User: The target is a CENP-V/GFA domain-containing protein from Caulobacterales.

Target sequence: MATHQGGCQCGQVRYTVEVELDNLITCNCSRCGKLGSILAFAPASAFTLQQGGEALTEYRFNTHKISHLFCQTCGIESFGRGVGPGGAEMAAINVRCLDDVDVFALKPHQFDGKSR

Starting nanobody, numbered sequentially: QVQLQESGGGLVQAGGSLRLSCTASGRISRNYYVGWFRQAPGKDREFVAAIIWSSGLTDNAGSVKGRFTISRDNAKNTVYLQMNSLKPEDTAVYYCAAWDVYDVFFGDYEEYWGQGTQVTVSS

Here is the predicted structure of the unmutated complex.
Amino acid sequence: MATHQGGCQCGQVRYTVEVELDNLITCNCSRCGKLGSILAFAPASAFTLQQGGEALTEYRFNTHKISHLFCQTCGIESFGRGVGPGGAEMAAINVRCLDDVDVFALKPHQFDGKSR
Amino acid sequence: QVQLQESGGGLVQAGGSLRLSCTASGRISRNYYVGWFRQAPGKDREFVAAIIWSSGLTDNAGSVKGRFTISRDNAKNTVYLQMNSLKPEDTAVYYCAAWDVYDVFFGDYEEYWGQGTQVTVSS
């Protein structure tokens, strides 16, 4: 279990998250396919937004269950939030945005989100 | 399909401890969360704690943080909730649930629930 730091391109959004990078996905849904994000998932308690909450813009579509959060200045969606049963909060981490990650070394699995 | 069975509930005095178990029949995939919820009389069902099956990462509601610990035994397909320092307000029916995190983010998810186990904390 490793703690990572990450955020947007311009530096306004910063966070830490405990997440494993051995179960990554790419998704072909209408937003993820255009965004090119590589995702890992964590419970909300493993995620700490350290700064930049006021610089985030929220986007919701489809089921409106997922909060897509992108920096209003540089446009980077470095993480998102979802809510499961009974209000269990979770985070989707765009691991391309983690400081200590070699993007070319990531080995994501393809997930067919478009058929959902 | 996953079927869940809870056990370990009962009557306990305030300050005491109980350990709940939730055993799954069927395969729990690595992207499942498994967790505990509770419903007190006259209230809505509320989140207590959850664990990611693959990584063992846990999440606890603020009201039970530091008192309740969730854990898993992969060999037994079982999730445990250790409840310490119990208070009368912890009295509720406790339910085990399982859900696929990918379905939460990319579709409509199927929730699997147990039948519930009663926990009663006397003052």
């Amino acid at each position: 279990m490793a703690t990572h730091q990450g955020g947007c391109q311009c530096g306004q959004v910063r966070y830490t998250v405990e997440v494993e990078l051995d179960n990554l996905i790419t998704c072909n849904c209408s937003r993820c396919g255009k965004l090119g994000s590589i995702l890992a998932f964590a419970p909300a308690s493993a995620f700490t937004l350290q700064q930049g909450g006021e610089a985030l813009t929220e986007y919701r579509f489809n089921t409106h269950k997922i909060s897509h959060l992108f920096c209003q200045t540089c446009g980077i969606e470095s993480f998102g939030r979802g809510v499961g049963p009974g209000g269990a909060e979770m985070a989707a981490i765009n691991v391309r945005c983690l400081d200590d990650v070699d993007v070319f070394a990531l080995k994501p699995h393809q997930f067919d989100g478009k058929s959902r | 399909q996953v079927q869940l069975q809870e056990s370990g509930g009962g009557l306990v005095q305030a300050g005491g401890s109980l350990r709940l178990s939730c055993t799954a029949s069927g395969r729990i995939s690595r992207n499942y969360y498994v967790g505990w919820f509770r419903q007190a009389p006259g209230k809505d069902r509320e989140f207590v704690a959850a664990i990611i099956w693959s990584s063992g990462l846990t999440d606890n509601a603020g009201s039970v943080k530091g008192r309740f610990t969730i854990s898993r035994d992969n060999a037994k397909n079982t999730v445990y909730l250790q409840m310490n320092s119990l208070k009368p307000e912890d009295t509720a029916v406790y339910y085990c649930a399982a859900w696929d995190v990918y379905d939460v983010f990319f579709g409509d998810y199927e929730e699997y629930w147990g039948q519930g186990t009663q926990v009663t904390v006397s003052s």

Model: All structures and binding outcomes here are computational predictions, not measurements.

User: The first step makes binder mutations Arg30Gln, Tyr102Ala and Phe105Gln. Arg30 in CDR1 touches target Asn23; in CDR3, Tyr102 meets target Ile25, Phe41 and Phe111, and Phe105 lies among target residues including Phe41, Ile66 and Ala92. True or false: this costs binding.

Model: True, predicted binding falls sharply, so the starting design remains our reference. No reliable pose emerges, but stripping two aromatic rings from a hydrophobic surface is a plausible cause.

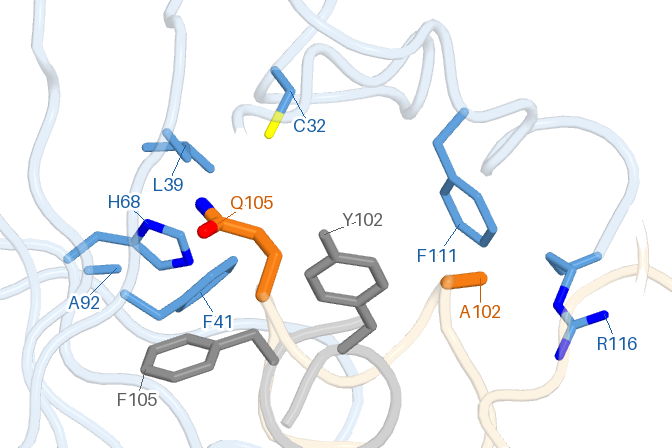
Phe105Gln and Tyr102Ala, old side chains gray and new orange, with target residues including Phe41 and Phe111 in blue. Each close-up shows one of several predicted models, with close polar atoms joined by dashes; a bond that most other predictions lack is treated as absent in the text.

User: In CDR3, Asp103 forms a salt bridge with target Arg116, while Asp108 has no steady partner. Does Asp103Glu with Asp108Asn bind more tightly than the reference?

Model: No, predicted binding is essentially unchanged, and neither is kept. Glu103 preserves the bridge and Asn108 only grazes target Thr63, suggesting that either acid serves at 103.

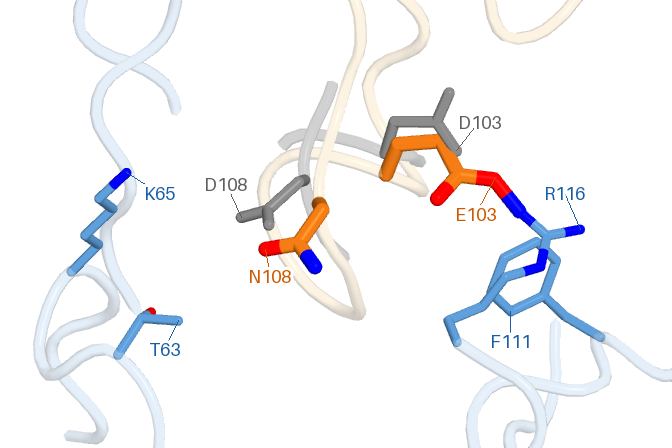
Asp103Glu and Asp108Asn with target Thr63 and Arg116.

User: Asp59 in CDR2 rests on target Pro43 and hydrogen-bonds to target Ser45. What happens with Asp59His plus Asp103Glu at the salt bridge?

Model: Predicted binding goes down, and the reference stays. The pose is uncertain, but since Glu103 is tolerated earlier, suspicion falls on histidine disrupting that hydrogen bond.

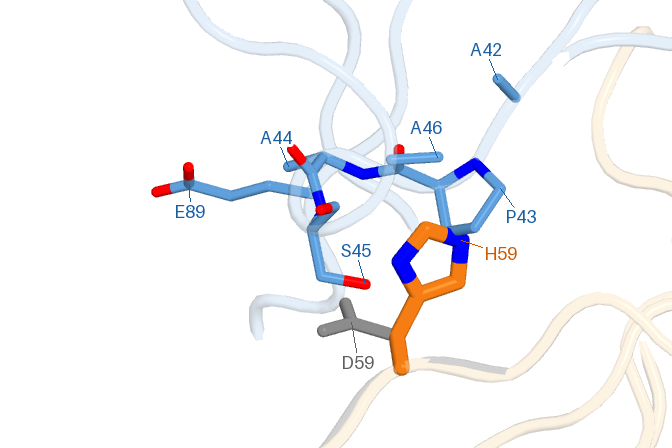
Asp59His, overlaid on the reference pose, with target Pro43 and Ser45.

User: Next come Ser55Asp, Phe105His and Phe106Leu. Ser55 in CDR2 brushes target Glu20, and Phe106, beside Phe105, covers target Ile25, Cys27, Cys32, Leu39, Phe41 and Phe111. Is this variant worse?

Model: Yes, it is predicted to be worse and is dropped. Its contacts are unresolved; reduced hydrophobic packing or repulsion from target Glu20 could contribute.

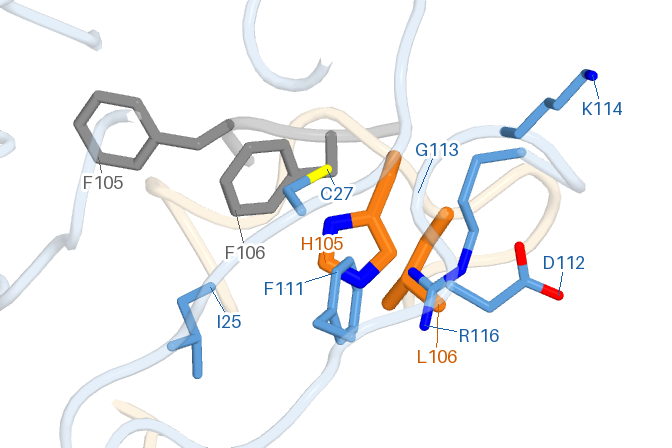
Phe105His and Phe106Leu, overlaid on the reference pose, with target Ile25, Cys27 and Phe111.

User: Val104 in CDR3 touches target Gly84 and Met90, the latter shared with Phe105. Up, down or flat after Val104Ala and Phe105Tyr?

Model: Flat in the prediction, so neither carries forward. Ala104 hardly reaches target Met90, but Tyr105 still meets target Phe41, Arg81 and Ala92, perhaps preserving enough packing.

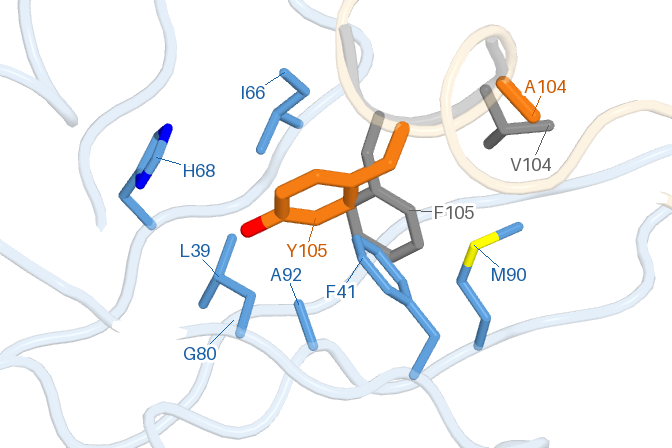
Phe105Tyr and Val104Ala with target Phe41, Met90 and Ala92.

User: Asp59Glu lengthens the partner of target Ser45, and Phe106Trp enlarges the ring against target Cys27 and Cys32. True or false: binding suffers.

Model: True, predicted binding drops, and both are discarded. With no dependable pose, crowding by either larger side chain is only a guess.

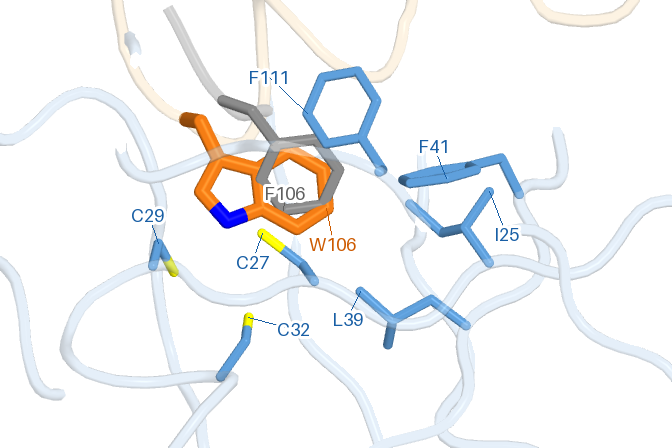
Phe106Trp with target Cys27, Cys32 and Leu39.

User: Val104Ala, Phe105Ile and Phe106Leu alter the stretch covering target Met90, Phe41 and Leu39. Is binding tighter?

Model: No, it is predicted to be far weaker, and the reference holds. The binder cannot be placed reliably, but these smaller aliphatic groups may fail to fill the space.

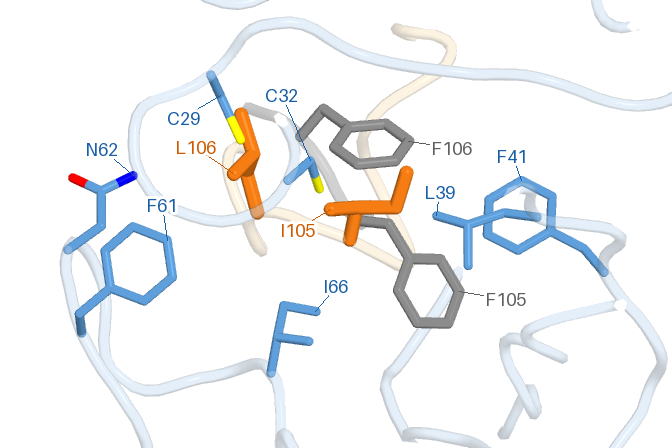
Phe106Leu and Phe105Ile with target Leu39, Phe41 and Ile66.

User: Tyr33 in CDR1 touches target Met90 and hydrogen-bonds to the backbone of target Ala42. Thr58 in CDR2 skims target Pro43 and Ser45. What happens with Tyr33Met and Thr58Ser?

Model: Predicted binding goes up, making this the new reference. Met33 gives up the hydrogen bond but keeps target Met90, while the Ser58 backbone bonds to target Ser45. Flexible methionine may fit better, though this step cannot separate the two.

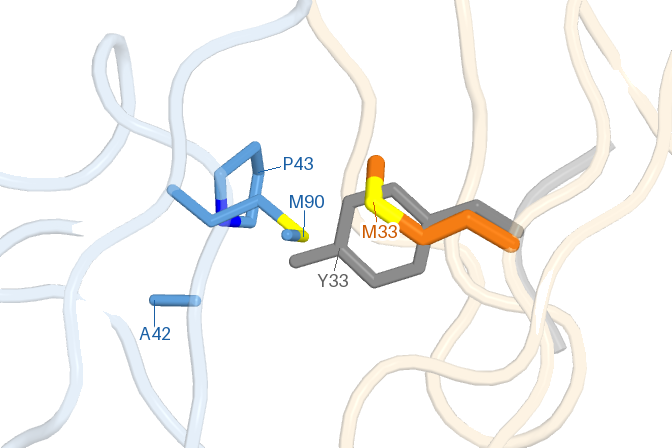
Tyr33Met with target Ala42, Pro43 and Met90.

User: Ser58Thr restores threonine beside target Ser45, and Asp103Glu lengthens the partner of target Arg116. Is this worse?

Model: No, it is predicted to be equivalent, so the reference keeps Ser58 and Asp103. Both the backbone bond and the salt bridge persist, which points to Met33 as the likelier source of the previous gain.

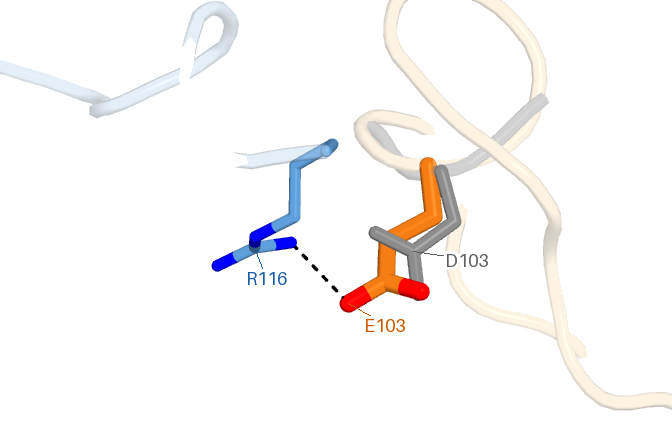
Asp103Glu with target Arg116.

User: Tyr102 now hydrogen-bonds to target Asn23 besides its hydrophobic contacts, Asp103 pairs with target Arg116, and Val104 meets target Gly84 and Met90. Up, down or flat after Tyr102Trp, Asp103Glu and Val104Ala?

Model: Up, by prediction, and all three join the reference. Trp102 loses the hydrogen bond but adds target His109 to Ile25, Phe41 and Phe111. Glu103 keeps the bridge and reaches target Phe111, while Ala104 merely brushes target Ile66. The broader ring plausibly helps most, since the other two mutations appear in neutral steps, but it is not tested alone.

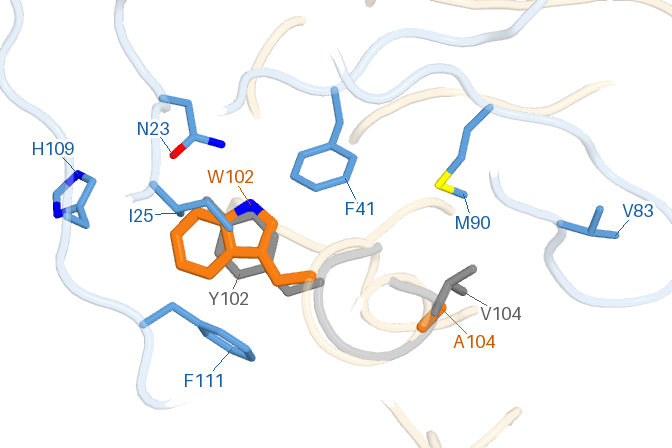
Tyr102Trp and Val104Ala with target Phe41, Met90 and His109.

User: Phe105 now contacts target Leu39, Phe41, Ile66 and Ala92, and Phe106 lies against the target's cysteine cluster. True or false: Phe105His with Phe106Tyr costs binding.

Model: False; predicted binding is retained, though neither is adopted. His105 loses target Ala92, and Tyr106 loses target Ile25 and Leu39. Gains elsewhere may compensate, including a backbone hydrogen bond between binder Phe47 and target Gly86.

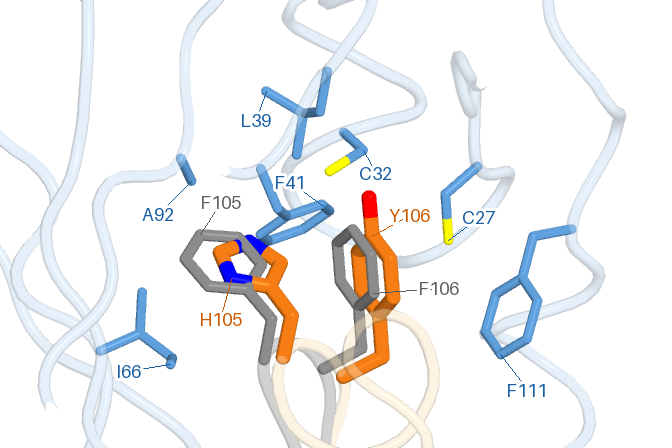
Phe106Tyr and Phe105His with target Cys27, Cys32 and Phe41.

User: Ser58 now only skims target Pro43 and Ser45, while Phe105 holds its hydrophobic site. Does Ser58Asp with Phe105Ile bind more tightly?

Model: No, predicted binding is far weaker, and both are dropped. Asp58 remains peripheral, while Ile105 trades target Leu39 and Ala92 for Met90, and binder Phe106 also loses target Leu39. A branched chain may replace a flat ring poorly, although the added charge could matter too.

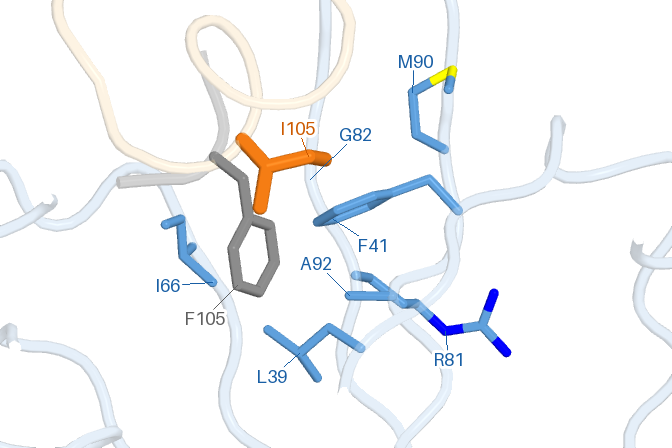
Phe105Ile with target Leu39, Phe41 and Ala92.

User: Val101 in CDR3 sits on target Phe41 and Met90, and Ala104 scarcely reaches target Ile66. What happens with Val101Met and Ala104Trp?

Model: Predicted binding rises, and both enter the reference. Met101 keeps the same partners. Trp104 spreads across target Phe41, Ile66, Gly82, Val83, Gly84 and Met90, hydrogen-bonding to that valine's backbone. Filling this underused surface probably explains the gain, though Met101 may contribute.

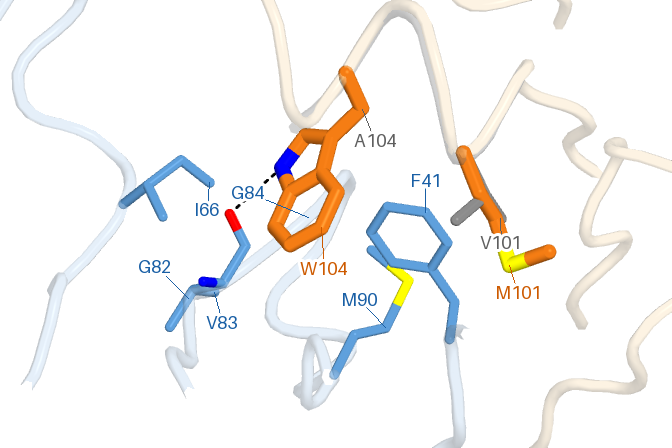
Ala104Trp and Val101Met with target Phe41, Val83 and Met90.

User: Asp59 still bonds to target Ser45, and Phe106 touches target Ile25, Cys27, Cys32, Leu39 and Phe111. Is Asp59Glu with Phe106Tyr worse?

Model: Yes, it is predicted to be worse, so the reference stands. Glu59 bonds to the backbone of target Ala44 and Ser45. Tyr106 loses target Leu39 but gains target Cys29 and a backbone bond to target Asn62. These contacts do not readily explain the decline.

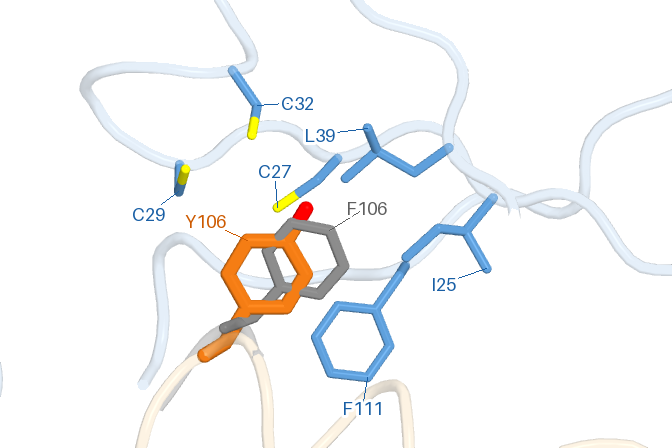
Phe106Tyr with target Cys27, Cys29 and Leu39.

User: Up, down or flat when Asp59Glu, beside target Ser45, comes with Phe105His? Phe105 currently touches target Leu39, Phe41, Ile66, His68 and Ala92.

Model: Down in the prediction; neither is kept. Glu59 approaches the like charge of target Glu89, and His105 retains only target Phe41 and Ile66. Either could hurt, though every variant replacing Asp59 has fared worse.

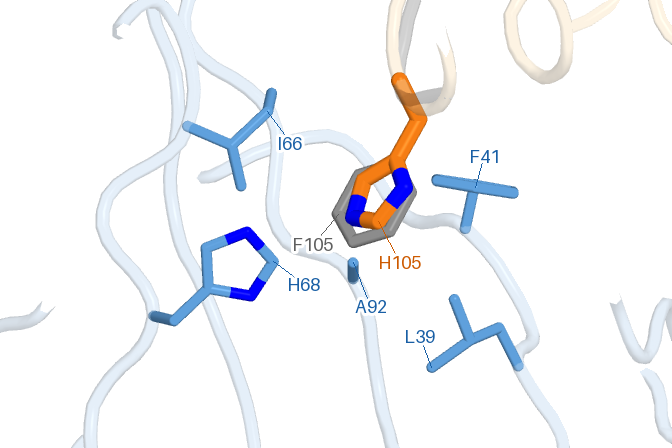
Phe105His with target Phe41, His68 and Ala92.

User: Tyr109 in CDR3 rests on target Pro85. True or false: Tyr109Glu, with Phe105His in that same hydrophobic site, costs binding.

Model: True, predicted binding falls, leaving the reference unchanged. Binder Glu109 and Asp108 form salt bridges with target Lys65 and Arg116, respectively, but Glu109 leaves target Pro85, and His105 loses target His68 and Ala92. The charge pairs apparently cannot repay the lost packing.

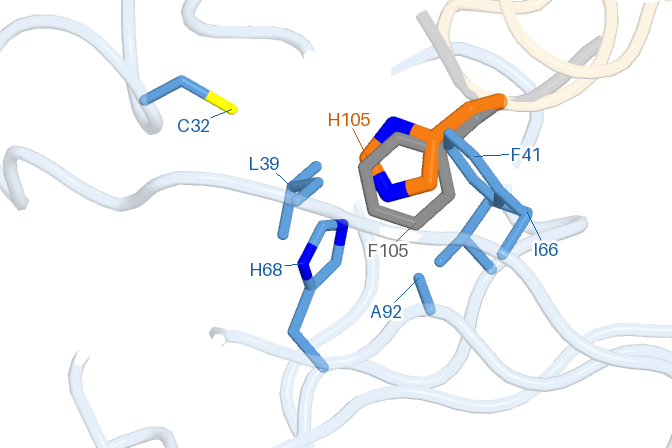
Phe105His with target Leu39, Phe41 and Ile66.

User: Which design is best overall?

Model: The one carrying Tyr33Met, Thr58Ser, Val101Met, Tyr102Trp, Asp103Glu and Val104Trp, predicted to bind far better than the start.

Its sequence: QVQLQESGGGLVQAGGSLRLSCTASGRISRNYMVGWFRQAPGKDREFVAAIIWSSGLSDNAGSVKGRFTISRDNAKNTVYLQMNSLKPEDTAVYYCAAWDMWEWFFGDYEEYWGQGTQVTVSS

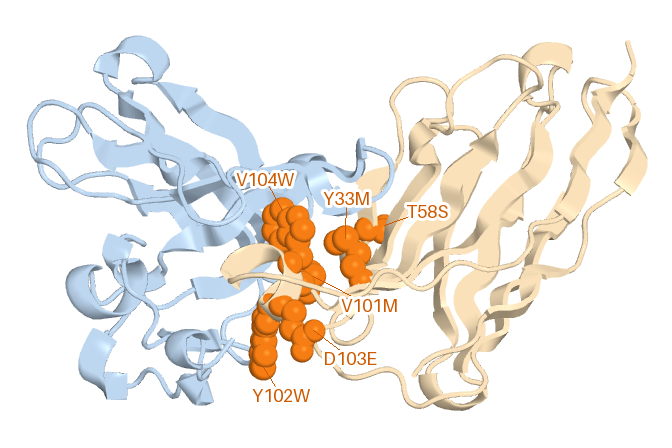
The final complex, target pale blue and binder pale orange, with changed side chains as orange spheres.

User: What does this target want from a binder?

Model: The predictions favor a large, hydrophobic CDR3 surface around target Phe41: methionine at 101, tryptophans at 102 and 104, and phenylalanines at 105 and 106. Tyrosine or histidine at 105 and tyrosine at 106 are tolerated in some combinations, without improvement.

Around that core, they favor binder Met33 against target Met90, either acid at 103 facing target Arg116, the short Asp59 beside target Ser45, and Tyr109 on target Pro85. They disfavor nonaromatic residues at 105 and 106, replacing Asp59, and trading packing for charge pairs, although each warning rests on combined mutations.